Substitutions in a nanobody against a CDGSH zinc finger protein

The target is an iron-binding zinc finger CDGSH type domain-containing protein: MSASIVPYEDGPLIVRGDFELRTPDGQPIDPGRGTVALCRCGRSAIKPFCDGTHKAVRFKAGTGRESPAPRQDRL

The starting nanobody, numbered sequentially along the chain: QVQLVESGGGSVQAGGSLRLSCAASGNTSSIDSMGWFRQGPGKEREGVASIIIRYGRTYYTDSVKGRFTISQDNAKNTIYLQMNSLKPEDTAMYFCAGANLLGLPLEYEELYDYWGRGTQVTVSS

Predicted structure:
Amino acid sequence: MSASIVPYEDGPLIVRGDFELRTPDGQPIDPGRGTVALCRCGRSAIKPFCDGTHKAVRFKAGTGRESPAPRQDRL
Amino acid sequence: QVQLVESGGGSVQAGGSLRLSCAASGNTSSIDSMGWFRQGPGKEREGVASIIIRYGRTYYTDSVKGRFTISQDNAKNTIYLQMNSLKPEDTAMYFCAGANLLGLPLEYEELYDYWGRGTQVTVSS
Repeated sequence: MSASIVPYEDGPLIVRGDFELRTPDGQPIDPGRGTVALCRCGRSAIKPFCDGTHKAVRFKAGTGRESPAPRQDRL
Repeated sequence: QVQLVESGGGSVQAGGSLRLSCAASGNTSSIDSMGWFRQGPGKEREGVASIIIRYGRTYYTDSVKGRFTISQDNAKNTIYLQMNSLKPEDTAMYFCAGANLLGLPLEYEELYDYWGRGTQVTVSS
């Protein structure tokens, strides 16, 4: 089975399916669940998991692949 | 297997208060977060409030902030929604929901795995 990772607008990444979470040295992070909400805003108090802090800090991010602005002359 | 049972609904005059309860039973160890949703006449169901059981982190939709409070029993199987300063627009079927998801599912309806049958709240002007 595969896993899916879905960015929610201005919020977390939602991960479902068959996946592993690990520290960089390979130690498993076992959530005990088949679905997790991963922090995207960097401000959660329970990283790597979302705790809703993205709402309080008014984090902004889209749901798809973003590109840099095509013109920089406005700055 | 998880069952969620709401209670505390009813009719009240505008400005009044109600307290909803949601008792969870069965395999409650599979519930990391719980929340309240509501569906008013002719409207889509919307999130009202949610809580991470373990950490007490909460979310409220803007229209209820300062008026509604989600809380939990120390026994860990029941959440409450204290609804104060009720308005006619709060009239809805209120649903309890539970999530087998690590993280706060907020208003994202599709992240909740377990649903109660709902309890009606009617606020008359």

All structures and effects on binding described here are computed, not measured.

1. Problem: What happens if we change the nanobody's isoleucine 52 to lysine, in CDR2? Solution: The substitution is expected to reduce affinity sharply, so the starting design remains the parent. Ile52 rests against target Asp51. Lysine might seem a natural partner for that acid, but the mutant cannot be placed reliably, perhaps because the site needs a compact, uncharged side chain.

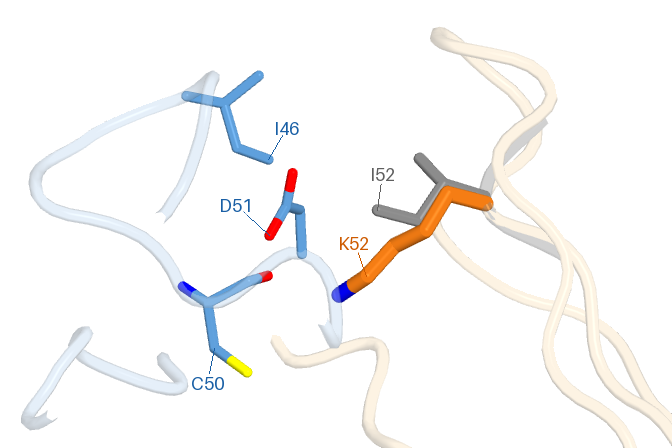
Isoleucine 52 (gray) to lysine (orange), overlaid on the parent's pose, with target Ile46, Cys50 and Asp51 in blue. The close-ups each come from a single predicted structure, whose polar contacts are dashed; only those that persist from model to model count as bonds in the text.

2. Problem: What about tyrosine 55 to valine and arginine 57 to leucine in CDR2, with leucine 111 to phenylalanine in CDR3? Solution: Much lower affinity is expected. In the parent, Tyr55 meets target Ile46, Arg57 forms a salt bridge with target Asp51, and Leu111 lies against target Tyr8 and Ile14. The mutant has no dependable pose, and no single substitution can be blamed.

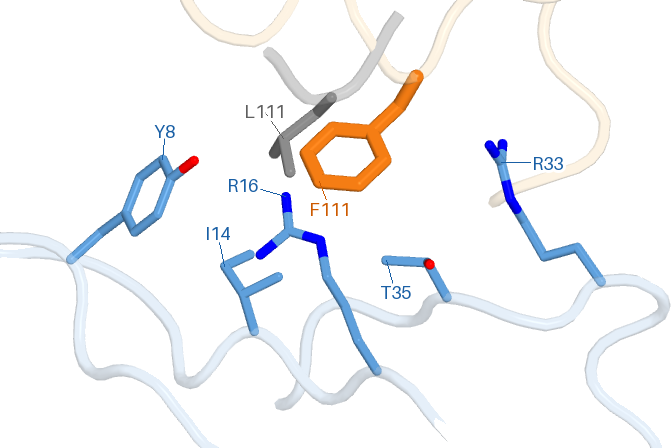
Leucine 111 to phenylalanine, near target Tyr8, Ile14 and Arg16.

3. Problem: How do aspartate 32 to valine in CDR1 and leucine 102 to threonine in CDR3 fare? Solution: They are expected to reduce affinity greatly. Asp32 pairs with target Arg33, while Leu102 touches target Pro31 and Phe49. Losing either charge or nonpolar bulk could matter, but the mutant's placement is uncertain.

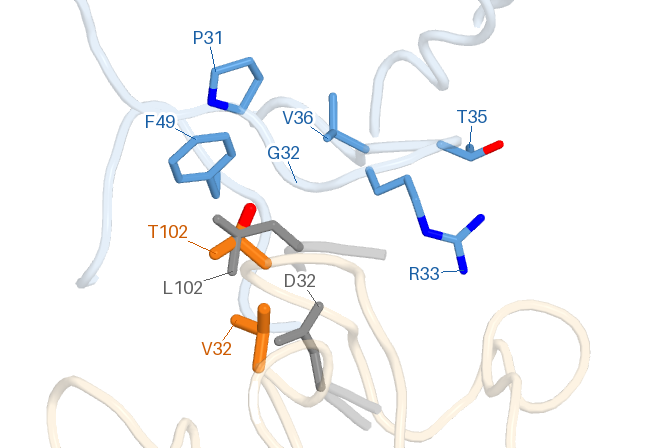
Leucine 102 to threonine and aspartate 32 to valine, with target Pro31, Arg33 and Phe49.

4. Problem: What does tyrosine 55 to leucine do alone? Solution: It is expected to reduce affinity. The broad ring may cover target Ile46 better than leucine can, though there is no trustworthy mutant pose to confirm this.

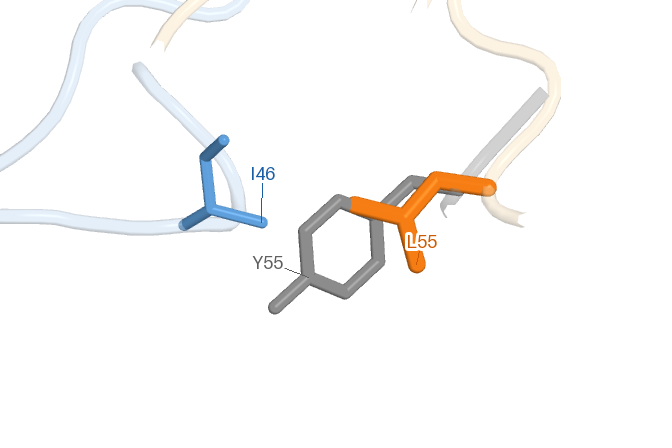
Tyrosine 55 to leucine, beside target Ile46.

5. Problem: What if CDR3 takes leucine 106 to valine and glutamate 110 to aspartate? Solution: The pair is expected to enhance affinity, and this mutant becomes the parent. Val106 keeps the contacts with target His54 and Lys55. Asp110 still hydrogen-bonds to target Tyr8, though a backbone bond to target Arg16 goes. Elsewhere, framework Asp62 gains a salt bridge to target Arg58, and nanobody Tyr108 a hydrogen bond to target His54. Shorter side chains may let the surfaces settle closer.

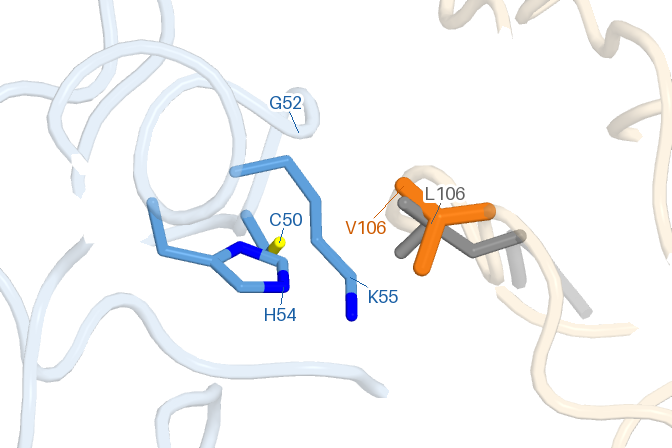
Leucine 106 to valine, with target His54 and Lys55.

6. Problem: What follows from leucine 101 to tyrosine in CDR3? Solution: A steep drop in affinity is expected. Leu101 sits against target Thr35 and Val36, where an aromatic ring may not fit; no convincing pose emerges for the mutant.

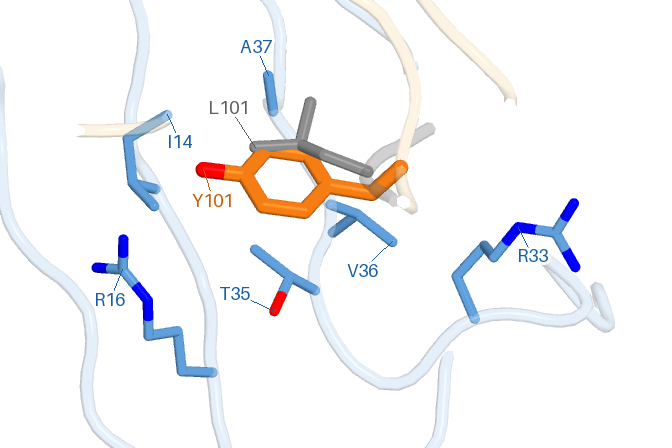
Leucine 101 to tyrosine, overlaid on the parent's pose, near target Thr35 and Val36.

7. Problem: And leucine 104 to asparagine, also in CDR3? Solution: This is expected to enhance affinity and is carried forward. Asn104 preserves the main-chain hydrogen bond with target Cys50 and the contact with target Asp51. Its amide also bonds to the backbone of Asp51, which leucine's side chain cannot do, and this probably explains the gain.

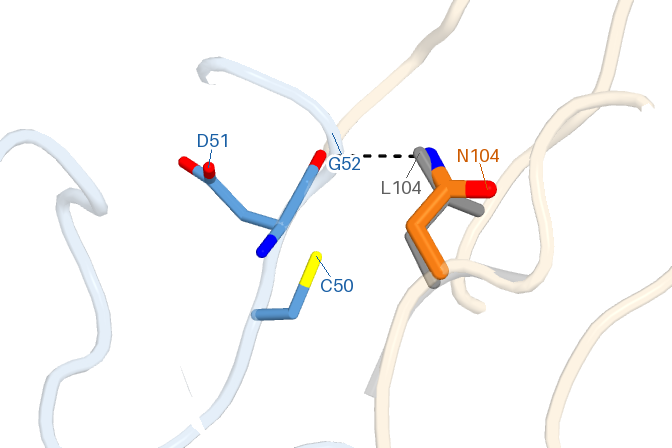
Leucine 104 to asparagine, with target Cys50, Asp51 and Gly52.

8. Problem: What comes of combining aspartate 32 to threonine with leucine 101 to isoleucine and glutamate 107 to aspartate in CDR3? Solution: Enhanced affinity is expected, and all three join the parent. Ile101 still meets target Thr35 and Val36, and Asp107 retains the salt bridge to target Lys55. Thr32 touches target Arg33 without the former salt bridge, and nanobody Ser29 loses its backbone bond to that arginine. These contacts do not explain the gain.

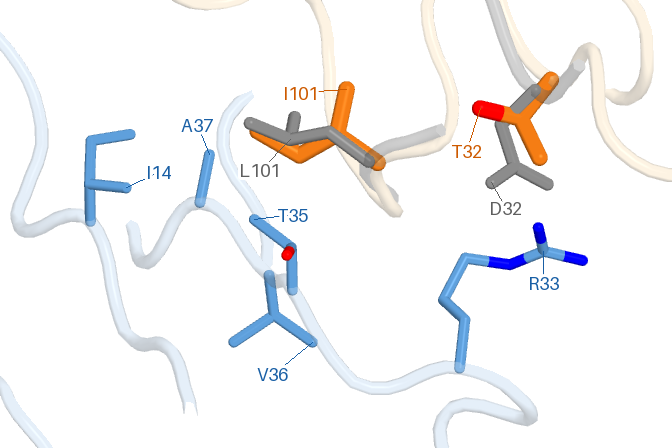
Leucine 101 to isoleucine and aspartate 32 to threonine, with target Arg33, Thr35 and Val36.

9. Problem: How does leucine 102 to methionine compare? Solution: It is expected to enhance affinity, giving a new parent. Met102 keeps the contacts with target Pro31, Val36 and Phe49 and the main-chain bonds with target Thr35 and Ala37. It gives up leucine's contact with target Arg33, to which nanobody Ser29 bonds again. A flexible, unbranched chain may fit this nonpolar patch more comfortably.

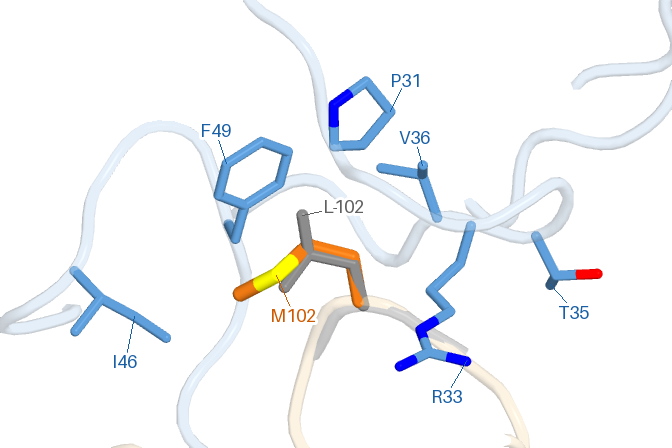
Leucine 102 to methionine, among target Pro31, Arg33, Val36 and Phe49.

10. Problem: What about asparagine 104 to isoleucine, aspartate 107 to phenylalanine and aspartate 110 to glutamate? Solution: Together they are expected to reduce affinity greatly. Ile104 lacks the side-chain bond to target Asp51, and Phe107 loses the salt bridge to target Lys55 without finding a steady partner. Glu110 still holds target Tyr8, while nanobody Tyr59 shifts from target Lys55 to Asp51 and Gly52. The lost polar contacts are plausible causes.

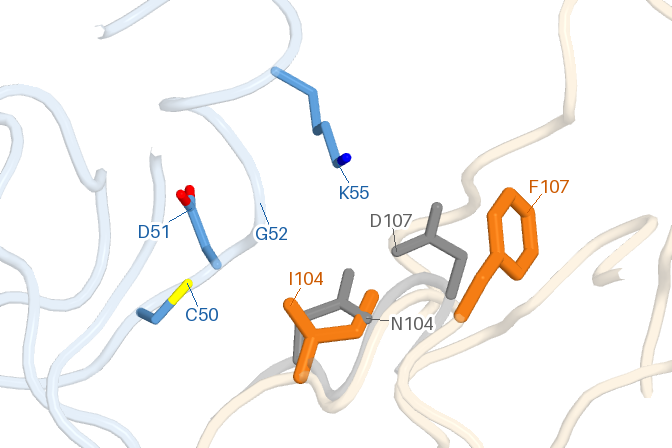
Asparagine 104 to isoleucine and aspartate 107 to phenylalanine, with target Asp51 and Lys55.

11. Problem: What is the effect of methionine 102 to glycine? Solution: Affinity is expected to fall sharply. Glycine has no side chain to cover target Pro31, Val36 and Phe49, and it may also loosen the loop. The mutant's position on the target is unresolved.

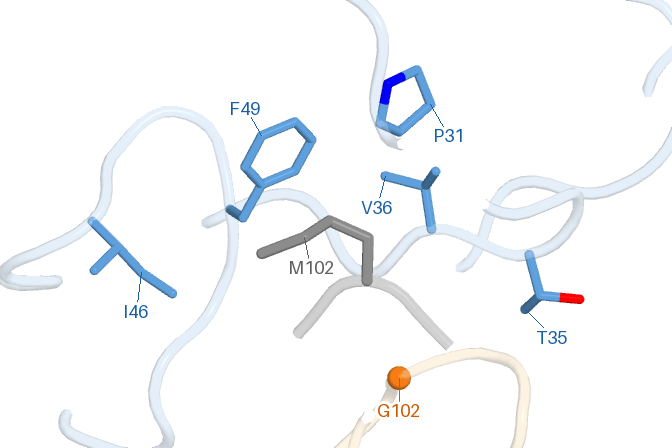
Methionine 102 to glycine, overlaid on the parent's pose, with target Pro31, Val36 and Phe49.

12. Problem: What if arginine 57 to methionine accompanies methionine 102 to tryptophan? Solution: A large reduction in affinity is expected. The nanobody sits differently: Met57 touches target Lys55 and Ala56 in place of the Asp51 salt bridge, and Trp102 moves to a surface including target Tyr8, Pro12 and His54. Lost charge, added bulk or both may drive the shift.

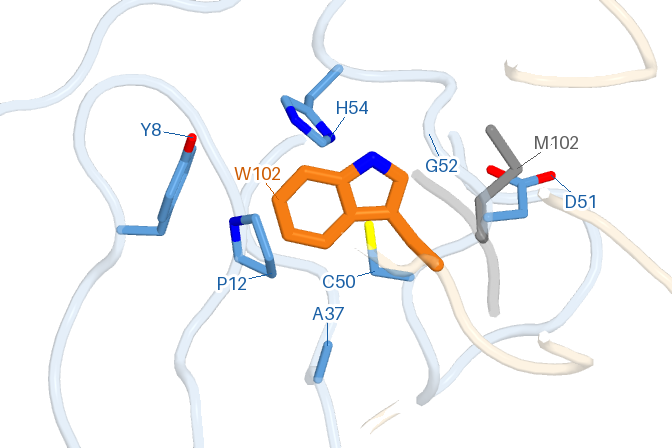
Methionine 102 to tryptophan, with the parent overlaid on the new pose, near target Tyr8, Pro12 and His54.

13. Problem: How do isoleucine 52 to arginine, methionine 102 to glutamate and asparagine 104 to leucine fare? Solution: This mutant is expected to have far lower affinity. Arg52 leaves target Asp51 and only grazes target Ile46, and Leu104 forfeits the amide's hydrogen bond. Glu102 keeps methionine's contacts but brings a charge into nonpolar surroundings. Each could contribute.

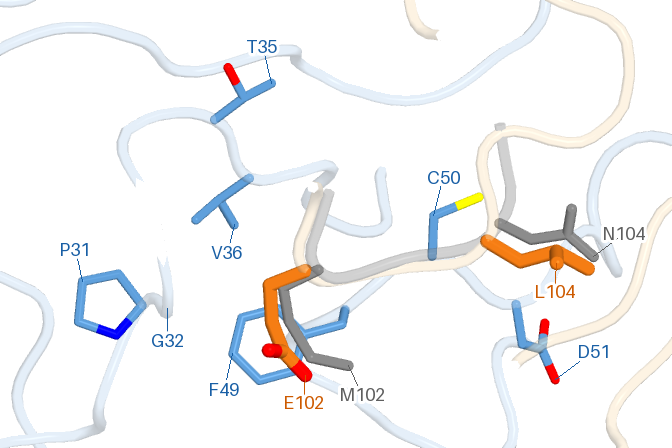
Methionine 102 to glutamate and asparagine 104 to leucine, with target Val36, Phe49 and Asp51.

14. Problem: What does aspartate 110 to phenylalanine do? Solution: It is expected to reduce affinity. The contact and hydrogen bond with target Tyr8 disappear, and the ring merely brushes target Arg16. Aspartate and glutamate both make that bond, suggesting that the position needs a hydrogen-bond acceptor.

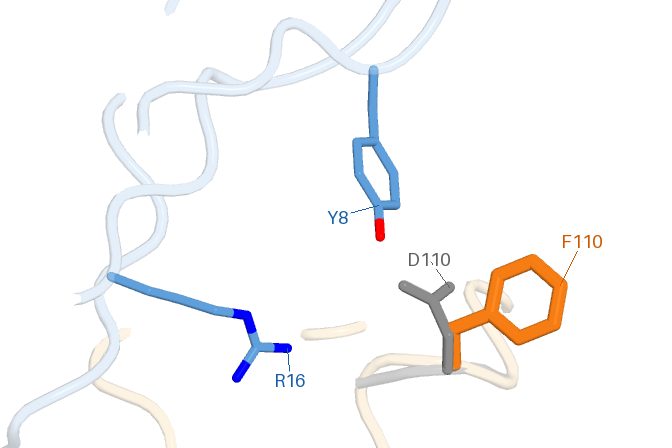
Aspartate 110 to phenylalanine, with target Tyr8 and Arg16.

15. Problem: And threonine 32 to valine? Solution: Reduced affinity is expected. Valine still touches target Arg33, while nanobody Asn104 loses contact with target Gly52. Threonine and valine have similar shapes, so a polar group may be preferable beside the arginine.

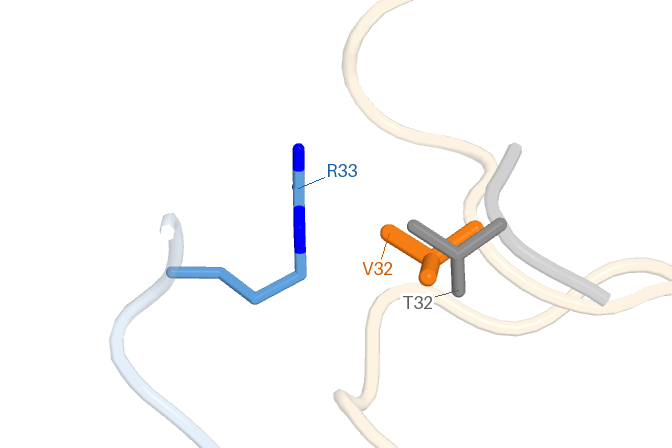
Threonine 32 to valine, beside target Arg33.

16. Problem: What happens on returning isoleucine 101 to leucine and valine 106 to leucine? Solution: The pair is expected to reduce affinity sharply. Leu101 keeps target Thr35 but loses Val36, and Leu106 reaches target Gly52 as nanobody Asn104 loses it. Branching near the backbone may shape this loop better, though neither substitution is tested alone.

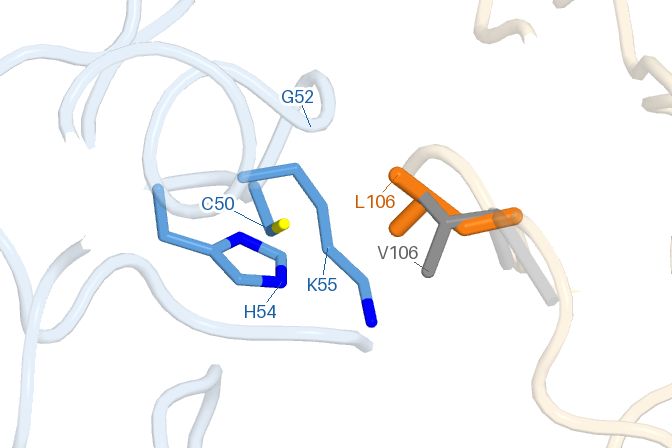
Valine 106 to leucine, with target Gly52, His54 and Lys55.

17. Problem: What about isoleucine 101 to valine, glycine 103 to tyrosine and valine 106 to serine, all in CDR3? Solution: Expected affinity drops greatly, and no reliable pose is found. Gly103 lies just within reach of target Ala37 and Cys50, where tyrosine might crowd the loop. The other substitutions trim side chains that touch the target, so the cause stays open.

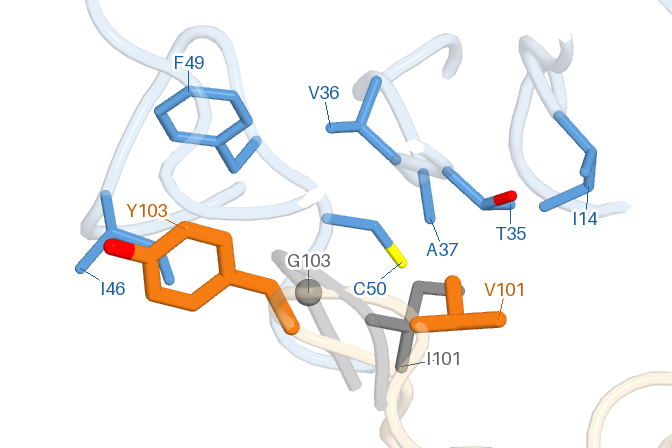
Isoleucine 101 to valine and glycine 103 to tyrosine, near target Val36, Ala37 and Cys50.

18. Problem: What results from serine 30 to aspartate in CDR1 with methionine 102 to tryptophan? Solution: They are expected to reduce affinity greatly. Asp30, like serine, only skims target Arg33. Trp102 keeps methionine's contacts and adds Arg33, while nanobody Asn104 loses target Gly52. The large ring may strain the fit, but the contacts do not settle this.

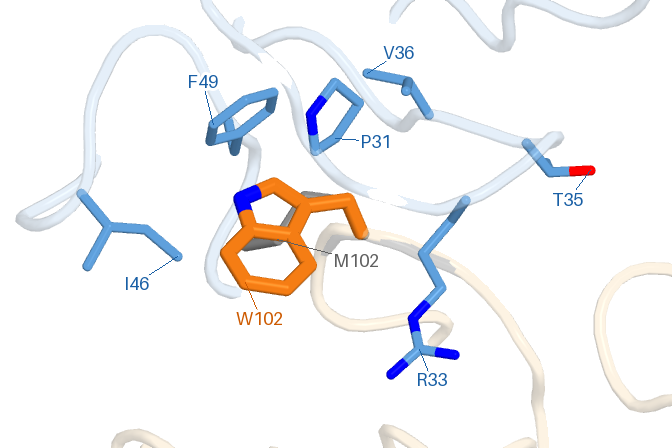
Methionine 102 to tryptophan, among target Pro31, Arg33, Val36 and Phe49.

The best design is mutant 9, expected to have far higher affinity than the start: QVQLVESGGGSVQAGGSLRLSCAASGNTSSITSMGWFRQGPGKEREGVASIIIRYGRTYYTDSVKGRFTISQDNAKNTIYLQMNSLKPEDTAMYFCAGANIMGNPVDYEDLYDYWGRGTQVTVSS

It carries the new residues Thr32, Ile101, Met102, Asn104, Val106, Asp107 and Asp110, and its interface is predicted with confidence.

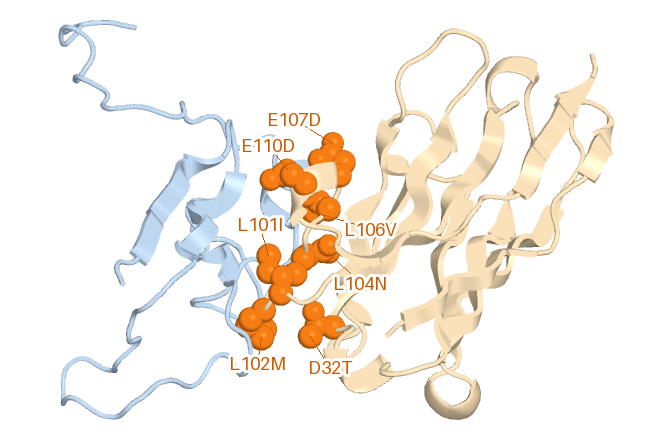
The final complex, with the target pale blue, the nanobody pale orange and the substituted side chains as orange spheres.

What does this target want from a binder? The predictions favor a CDR3 whose backbone bonds to target Thr35, Ala37 and Cys50. Along that loop, they favor flexible, nonpolar methionine at 102 against target Pro31, Val36 and Phe49, and an amide at 104 for the backbone of target Asp51. They also favor isoleucine at 101, valine at 106, and short acids at 107 and 110 facing target Lys55 and Tyr8, although these arrive only in combinations. Nanobody Tyr108 and Leu111 add cover around target Tyr8.

Outside CDR3, the predictions favor a small polar residue at 32 beside target Arg33, Ile52 and Arg57 against target Asp51, and Tyr55 over target Ile46. In the nanobody, they argue against a positive charge at 52, aromatic rings at 101 or 110, and glycine at 102. With less certainty, because other substitutions accompany them, they also disfavor charge or great bulk at 102 and nonpolar replacements at 57 and 107.